The target is a bacterial PIN domain-containing protein.

Target sequence: MKLLLDTHAFIWAVMDTAKLSPTAKFHLLKPGSDVYVSAVSLWEIAIKHALGKLDLKGVDPLELAGYATGKMGFKLLDLDAELAAGYESVPAKHPDPFDRMLIHQAVALGLHVVSADKRFPLYVEHGLKLIW

Starting antibody Fv, with heavy (HC) and light (LC) chains each numbered sequentially: VH: QVQLVESGGGVVQPGRSLRLSCAASGFTFSSVNMHWVRQAPGKGLEWVAIIKYKRGNKYYADSVKGRFTISRDNSKNTLHLQMNSLRAEDTAIYYCARNRVGKLLEDYLPVLAVWGQGTTVTVSS VL: QSVLTQPPSVSEAPRQRVTISCSGSSSNIGRNFVNWYQQFPGKAPKLLIYYDNRRASGVSDRFSGSKSGTSASLAISGLQSEDEAYYYCAADLFLLMSTVFGGGTKLTVL

In silico complex, binder last:
């Protein structure tokens, strides 16, 4: 199963696994799961961390990415030009542009999104697959 | 040719202060995280502090927090440890250490790849 | 208090294989990489193994690292008198931005 973590699920998977649902933990720990974190999430984290709005307990965003890939075996998902421009077609059901971009990536690439966000289910009719 | 040389150790009474220095050469000092590690006589290694290069963030072992201050001067390629309110249990050889330098995503952990020879601090009444 | 446990000493005959254990917990070894350092008396430590099992530059392939669960091991094959030293494991406590060392193991070559 190919999983895309939303930004909060990613932070929790690395820093505070107690906040992940039992279902999310099961799929993340299952042998043979491919777990992705998006460059979009890293960009959102970098912005909020630079503004002082996100406490990473002394870890820099790039260090977080390095730990995720090196220790936890997560894969980085780049955002190419076609996917970035495709954001225009995402319905405005979620006000957060980072989350809409993650939804677009997941639908376009056939990934299951791991998210507790209550607005993500609004995109299931548009092909989004969710785990929580 | 990568080299770290500590200085400033000595014998002092409890409650006094010392300032340790570490001269770095053979690498781009401003682009790496730096550490202090100590070793009490006949004992093992104890990590003391880190100073990060990107934003200069500083982190300390609980045993020294509030008494010791790590700092760096990138223009002189020097690392410092200001040690205030010294105690007998601070008696040790103090080592300057540099993080391993690798690919961008591989530099995220405190792998201590380069060490100085150490400087001895003795705190005795 | 997270403490990595190493045997105080190990000994073995030349040309044999010895292992040095490092036991911890799920909060240190279980979630973080283990590094190994060699220290000769009167000398500074030297990095041998990092990221559980990668050899540092210039380190002989007689040295290998491994990890299983909450325990790590350093193996030295083809034991030589020059291997007589202290060996320290360390766990990188990523979320605490710190490192914790084991108590060290004195290796004696008989």
């Amino acid at each position: 199963m190919k999983l895309l973590l939303d930004t909060h699920a990613f932070i929790w998977a690395v820093m505070d696994t107690a906040k992940l649902s039992p279902t999310a933990k099961f799929h993340l720990l299952k042998p043979g799961s491919d777990v992705y974190v998006s460059a979009v999430s890293l960009w959102e984290i970098a912005i909020k961390h630079a503004l002082g709005k996100l406490d990473l307990k002394g870890v820099d965003p790039l260090e977080l990415a390095g730990y995720a890939t090196g220790k936890m075996g997560f894969k980085l998902l780049d955002l190419d030009a076609e996917l970035a421009a495709g954001y225009e077609s995402v319905p405005a059901k979620h006000p957060d542009p980072f989350d809409r971009m993650l939804i677009h990536q997941a639908v376009a690439l056939g990934l299951h999104v791991v998210s507790a966000d209550k607005r993500f289910p609004l995109y299931v009719e548009h092909g989004l697959k969710l785990i929580w | 040719q990568v080299q770290l040389v500590e200085s400033g150790g000595g014998v002092v009474q409890p409650g006094r202060s010392l300032r340790l220095s570490c001269a770095a050469s053979g690498f781009t000092f401003s682009s790496v995280n730096m550490h202090w590690v100590r070793q009490a006589p006949g004992k093992g290694l104890e990590w003391v502090a880190i100073i990060k290069y990107k934003r200069g963030n500083k982190y300390y072992a609980d045993s020294v927090k509030g008494r010791f201050t790590i700092s760096r001067d990138n223009s002189k390629n020097t690392l410092h440890l200001q040690m205030n309110s010294l105690r007998a249990e601070d008696t040790a050889i103090y080592y300057c250490a540099r993080n391993r330098v690798g690919k961008l995503l591989e530099d995220y952990l405190p792998v201590l790849a380069v060490w100085g020879q150490g400087t001895t601090v003795t705190v005795s009444s | 208090q997270s403490v990595l446990t190493q045997p105080p000493s190990v000994s073995e005959a030349p040309r044999q294989r010895v292992t040095i254990s490092c036991s911890g917990s799920s909060s240190n070894i279980g979630r973080n990489f283990v590094n190994w350092y060699q220290q000769f008396p009167g000398k500074a430590p030297k990095l041998l193994i990092y990221y559980d099992n990668r050899r540092a530059s210039g380190v002989s392939d007689r040295f290998s690292g491994s990890k299983s669960g909450t325990s790590a091991s350093l193996a030295i094959s083809g034991l030589q008198s020059e291997d007589e030293a202290y060996y320290y494991c360390a766990a990188d406590l990523f979320l605490l931005m710190s490192t914790v060392f084991g108590g060290g193991t004195k290796l004696t070559v008989l």

Every structure and every verdict on binding here comes from computation, not experiment.

## Mutant 1

The mutations are HC Lys52→Leu + Tyr59→Phe + Leu105→Asp + Tyr108→Leu. The starting design, the current lead, cannot be placed reliably on the target, so its residues have no known partners. The mutant scores below it. Its placement is equally uncertain, leaving no contacts to explain the drop.

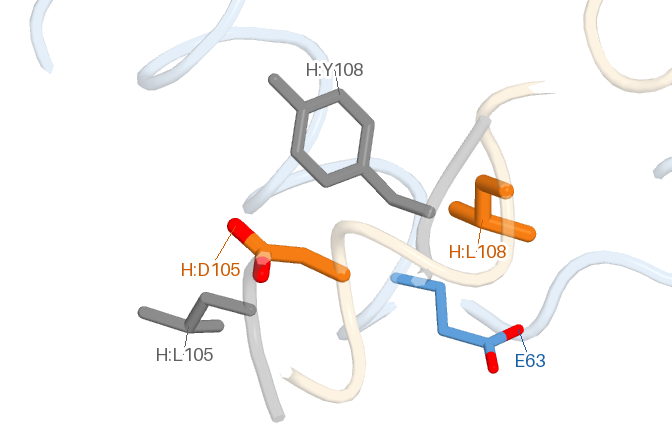
HC Tyr108→Leu and Leu105→Asp near target Glu63, with the old binder overlaid on the new pose (old side chains gray, new orange, target residues blue). These views use one predicted model apiece and draw its polar contacts as dashes; the text goes by what most predictions agree on, which may be fewer bonds.

## Mutant 2

HC Arg55→Tyr + Leu105→Ile + LC Asn32→Pro + Leu95→Phe alters four loops, none with established contacts. Predicted affinity decreases, and the binding mode stays unresolved. Proline restricts a loop's backbone, but its effect cannot be separated from the rest.

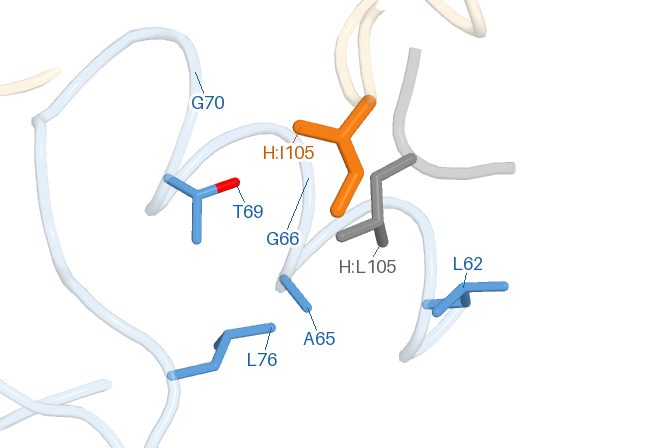
HC Leu105→Ile with target Leu62, Ala65, Gly66 and Thr69.

## Mutant 3

HC Leu105→Val + LC Arg31→Tyr + Phe33→Arg shortens an HC side chain and moves a positive charge along CDR-L1. What the old residues touch is unknown. The set is predicted to be harmful, with no dependable structure to show why.

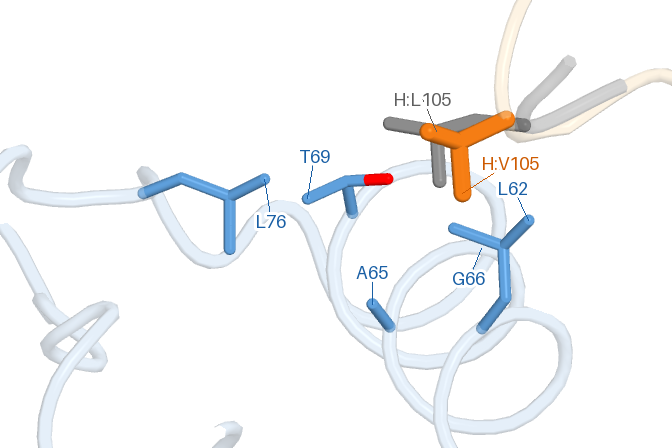
HC Leu105→Val with target Leu62, Ala65, Gly66 and Thr69.

## Mutant 4

HC Arg55→Gly + Leu104→Gly + LC Arg31→Asn + Phe33→Tyr again replaces residues without assigned partners. The result scores below the current lead and still docks ambiguously. Two new glycines may loosen the HC loops, though this is only a guess.

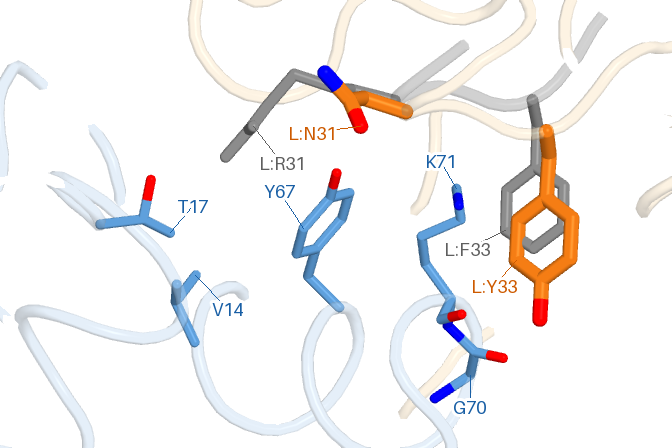
LC Phe33→Tyr and Arg31→Asn with target Val14, Tyr67, Gly70 and Lys71.

## Mutant 5

HC Lys103→Arg changes a single CDR-H3 residue whose contacts are undefined. It is predicted to be harmless, but brings no gain and is not kept. The complex remains uncertain, and preserving the positive charge may be why little changes.

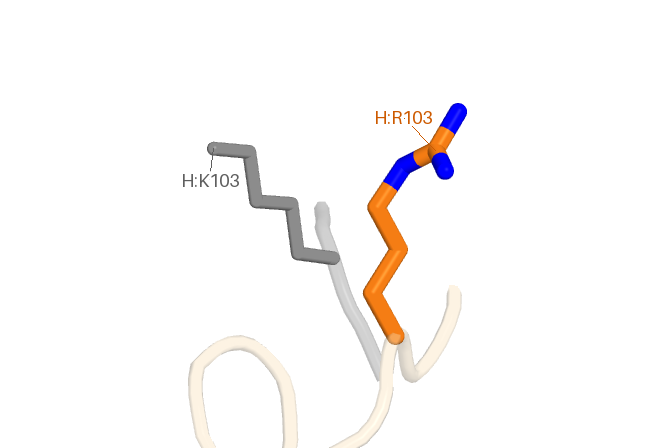
HC Lys103→Arg, with no target residue near enough to draw.

## Mutant 6

HC Lys52→Tyr + Tyr108→Phe + LC Phe33→Val removes a charge, a hydroxyl and a ring, respectively, from sites with no known partners. Predicted affinity falls. No trustworthy pose emerges, so the cause stays open.

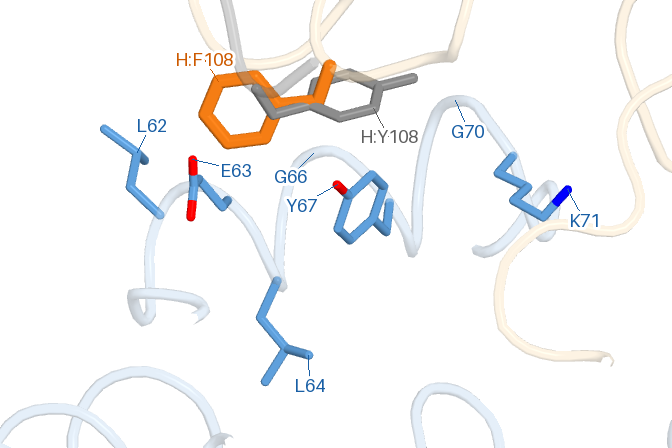
HC Tyr108→Phe with target Leu62, Glu63, Gly66 and Tyr67.

## Mutant 7

HC Tyr108→Leu + LC Phe33→Met + Phe94→Leu trades three aromatic residues, none yet placed against the target, for nonaromatic ones. This mutant scores below the starting design. Losing flat packing surfaces could matter, but the modelled complex is too doubtful to tell.

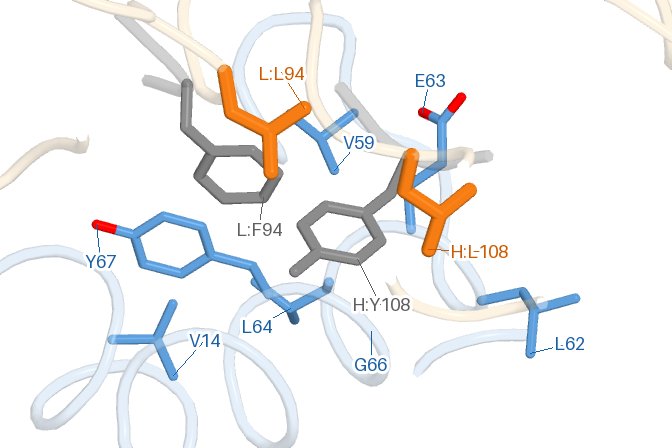
LC Phe94→Leu and HC Tyr108→Leu with target Val59, Leu62, Glu63 and Tyr67.

## Mutant 8

HC Lys54→Asn + Tyr59→Ser + Leu105→His puts polar side chains at three positions with undetermined contacts. Together they are predicted to be harmful, and the unsettled pose offers no explanation.

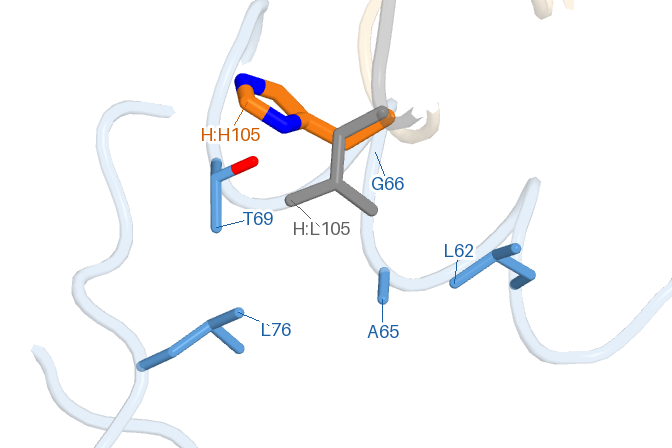
HC Leu105→His with target Leu62, Ala65, Gly66 and Thr69.

## Mutant 9

HC Glu106→Ile replaces a CDR-H3 acid, with no identifiable partner, by a branched hydrophobic residue. Predicted affinity increases, and this becomes the current lead.

The antibody now settles into a credible pose, with HC Ile106 against target Gly70. Glycine leaves an exposed patch on a helix, which a nonpolar side chain can probably cover more favorably than a carboxylate that must shed water. This mutation came alone, so the gain is its own.

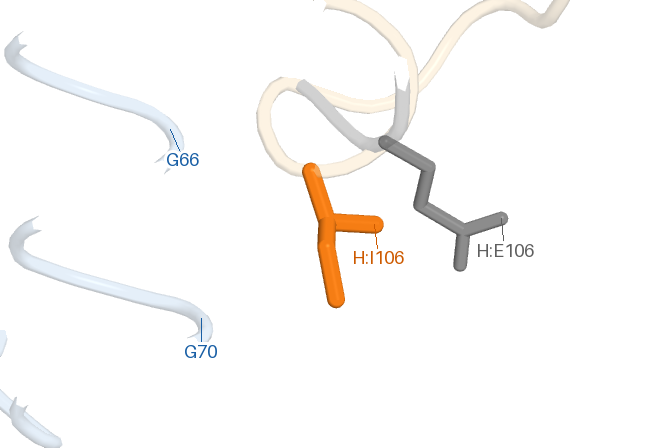
HC Glu106→Ile with target Gly66 and Gly70.

## Mutant 10

Next comes HC Asn99→Asp + LC Phe33→Tyr + Met97→Leu. HC Asn99 has no lasting target contact, LC Phe33 rests on target Gly70 and Lys71, and LC Met97 lies against target loop residues Gly58 and Val59. The mutant scores above the current lead, and all three mutations carry forward.

LC Tyr33 keeps the packing and adds hydrogen bonds to the backbone of target Gly70 and Lys71. LC Leu97 covers the same loop, LC Phe94 gains target Leu64, and HC Asp99 stays off the interface. The new hydroxyl is a plausible contributor, but it is not isolated, and it did not rescue mutant 4, which lacked HC Ile106.

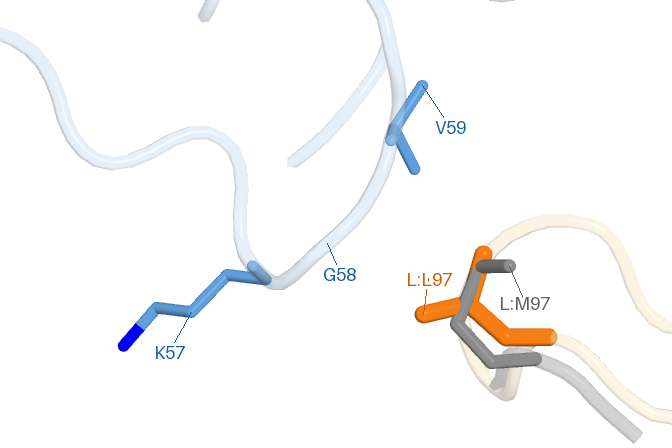
LC Met97→Leu with target Lys57, Gly58 and Val59.

## Mutant 11

The mutations are HC Leu109→Val + LC Asn32→Trp + Phe94→Trp. HC Leu109 meets target Gly66 and Tyr67, LC Asn32 grazes target Tyr67 and Lys71, and LC Phe94 nestles among target Val59, Glu63, Leu64 and Tyr67. Predicted affinity decreases.

HC Val109 keeps its partners and LC Trp32 leans on target Tyr67. LC Trp94, however, only brushes target Met15, which LC Leu95 no longer reaches. Tryptophan may be too large for the phenylalanine's site. New contacts from HC Pro110 to target Glu63 and from LC Asp52 to target Lys71, a salt bridge, apparently do not compensate.

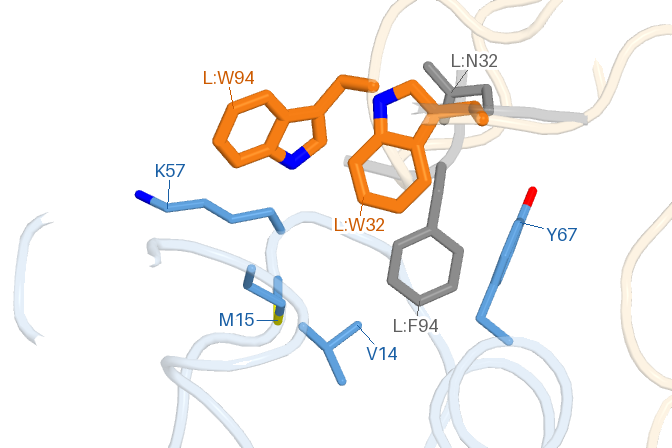
LC Phe94→Trp and Asn32→Trp with target Val14, Met15, Lys57 and Tyr67, the old binder overlaid on the new pose.

## Mutant 12

HC Tyr108→Lys + Pro110→Lys + LC Asn32→Asp introduces three charges. HC Tyr108 sits against target Leu62 and Glu63, HC Pro110 has no persistent contact, and LC Asn32 skims target Tyr67 and Lys71. The combination is predicted to be helpful and becomes the current lead.

Each new residue keeps its predecessor's contact pattern, while LC Phe94 loses target Leu64, so contacts do not explain the gain. Charge matching might: HC Lys108 is near target Glu63 and LC Asp32 near target Lys71, although neither forms a salt bridge.

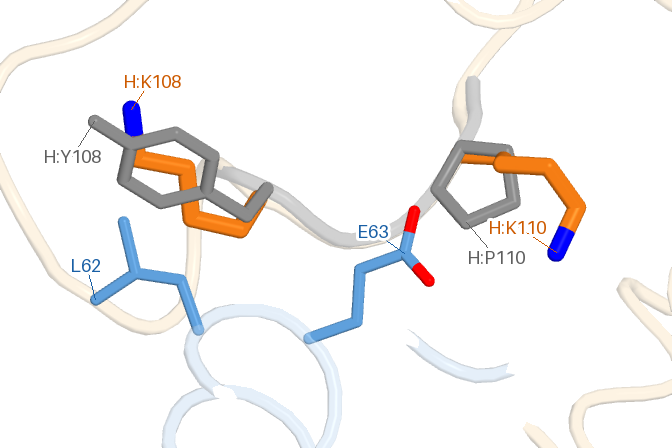
HC Tyr108→Lys and Pro110→Lys with target Leu62 and Glu63.

## Mutant 13

HC Arg55→Gly + Lys108→Tyr + LC Leu97→Met includes two reversions. HC Arg55 hydrogen-bonds to target His49, HC Lys108 contacts target Leu62 and Glu63, and LC Leu97 covers target Gly58 and Val59. The mutant scores below the current lead.

Both restored residues keep those partners, and LC Asp32 gains a hydrogen bond to target Tyr67, but HC Gly55 makes no stable contact. The lost His49 bond or the removal of two positive charges could be responsible.

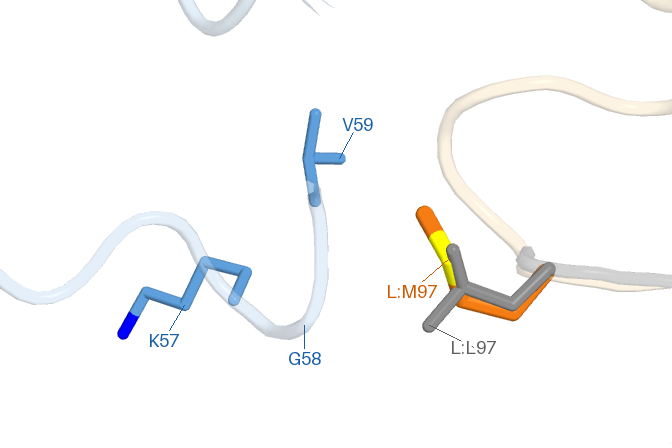
LC Leu97→Met with target Lys57, Gly58 and Val59.

## Mutant 14

This mutant carries HC Lys52→Thr + Lys108→Arg + LC Leu97→Phe. HC Lys52 forms salt bridges with target Asp60 and Glu63 and a hydrogen bond to the target Gly58 backbone. HC Lys108 still adjoins target Leu62 and Glu63, and LC Leu97 target Gly58 and Val59. Predicted affinity decreases sharply.

The complex loses its defined pose. Short, neutral threonine cannot replace the lysine's salt bridges, making it the likeliest cause, though a bulkier LC Phe97 could also crowd the target loop.

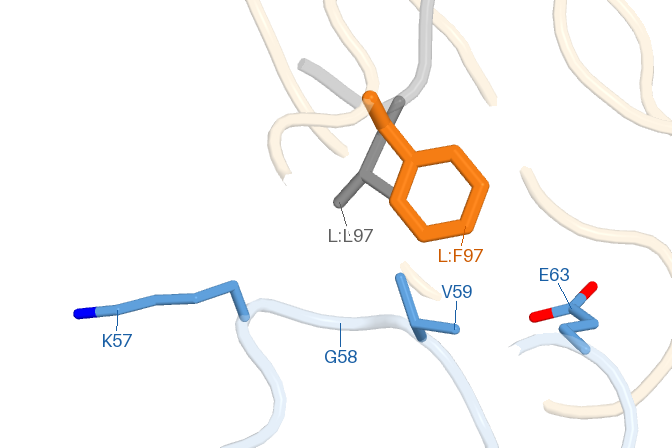
LC Leu97→Phe with target Lys57, Gly58, Val59 and Glu63.

## Mutant 15

HC Lys103→Arg + Leu104→Glu + Leu112→Met + LC Thr99→Ile changes four residues in the CDR3 loops, none in sustained contact with the target. The mutant scores above the current lead and replaces it.

The new residues also stay clear, but HC Tyr59 gains a hydrogen bond to the target Gly58 backbone. The benefit is presumably indirect, perhaps through loop shape. HC Lys103→Arg alone was neutral in the starting design, and no single mutation can be credited here.

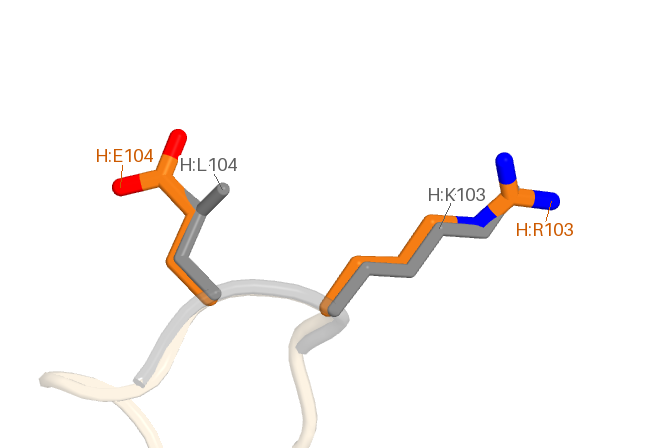
HC Lys103→Arg and Leu104→Glu, with no target residue near enough to draw.

## Mutant 16

The mutations are HC Arg55→Ser + Ile106→Leu + LC Tyr33→Leu + Asp52→Ile. HC Arg55 now only skims target His49 and Ala50, and HC Ile106 covers target Gly70. LC Tyr33 both packs against and hydrogen-bonds to target Gly70 and Lys71, while LC Asp52 lightly touches that lysine. The set is predicted to be very harmful.

HC Leu106 retains target Gly70, HC Ser55 grazes target Asp60, and LC Arg31 gains a backbone hydrogen bond to target Lys71. LC Leu33 keeps only its packing against that lysine, and LC Ile52 loses contact. Removing the tyrosine's hydrogen bonds along with a nearby negative charge probably weakens the grip on this end of the helix.

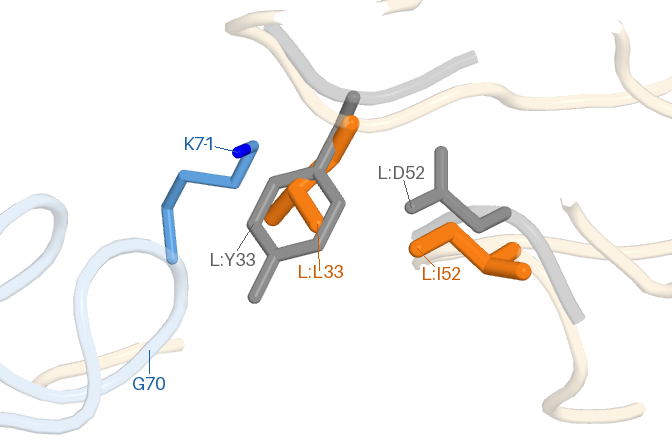
LC Tyr33→Leu and Asp52→Ile with target Gly70 and Lys71.

## What the predictions favor

The best design is mutant 15, which accumulates the mutations from mutants 9, 10, 12 and 15. It scores far above the start and has a confidently modelled interface.

Final sequence: VH: QVQLVESGGGVVQPGRSLRLSCAASGFTFSSVNMHWVRQAPGKGLEWVAIIKYKRGNKYYADSVKGRFTISRDNSKNTLHLQMNSLRAEDTAIYYCARDRVGRELIDKLKVMAVWGQGTTVTVSS VL: QSVLTQPPSVSEAPRQRVTISCSGSSSNIGRDYVNWYQQFPGKAPKLLIYYDNRRASGVSDRFSGSKSGTSASLAISGLQSEDEAYYYCAADLFLLLSIVFGGGTKLTVL

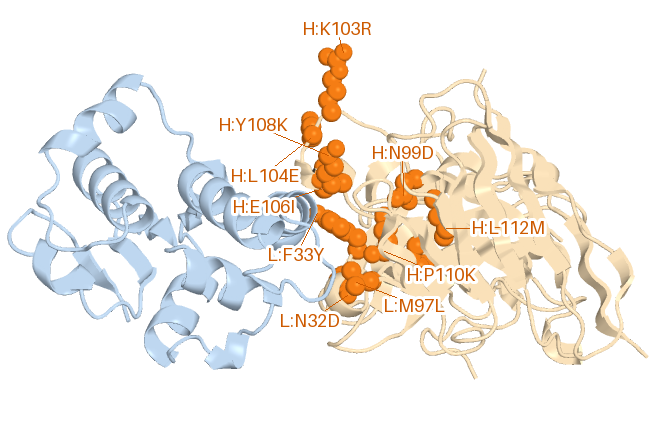
The final complex, with the target pale blue, the binder pale orange and side chains that differ from the start as orange spheres.

The predictions favor nonpolar cover along the target helix from Leu62 to Lys71. HC Ile106 on target Gly70 is the one individually demonstrated gain. Beside it, HC Leu105 meets target Ala65, HC Leu109 meets target Gly66 and Tyr67, and HC Lys108 lies along target Leu62 and Glu63. LC Phe94 fits among target Val59, Glu63 and Tyr67, with LC Leu95 on target Met15 and LC Leu97 on target Gly58 and Val59.

Polar anchors flank this packing. Target Asp60 and Glu63 suit a long, positive side chain, HC Lys52, which joins HC Tyr59 in bonding to the target Gly58 backbone. At the other end, LC Tyr33 offers both a ring and a hydroxyl to target Gly70 and Lys71, while LC Arg31 hydrogen-bonds to target Tyr67 and the Val14 backbone. LC framework Lys67 remains near target Lys71, a possible repulsion left untested.

The predictions argue against an acid at HC 106. More tentatively, since these mutations came in groups, they disfavor losing the charge at HC 52, replacing LC Tyr33 with an aliphatic residue, or enlarging LC 94 and LC 97.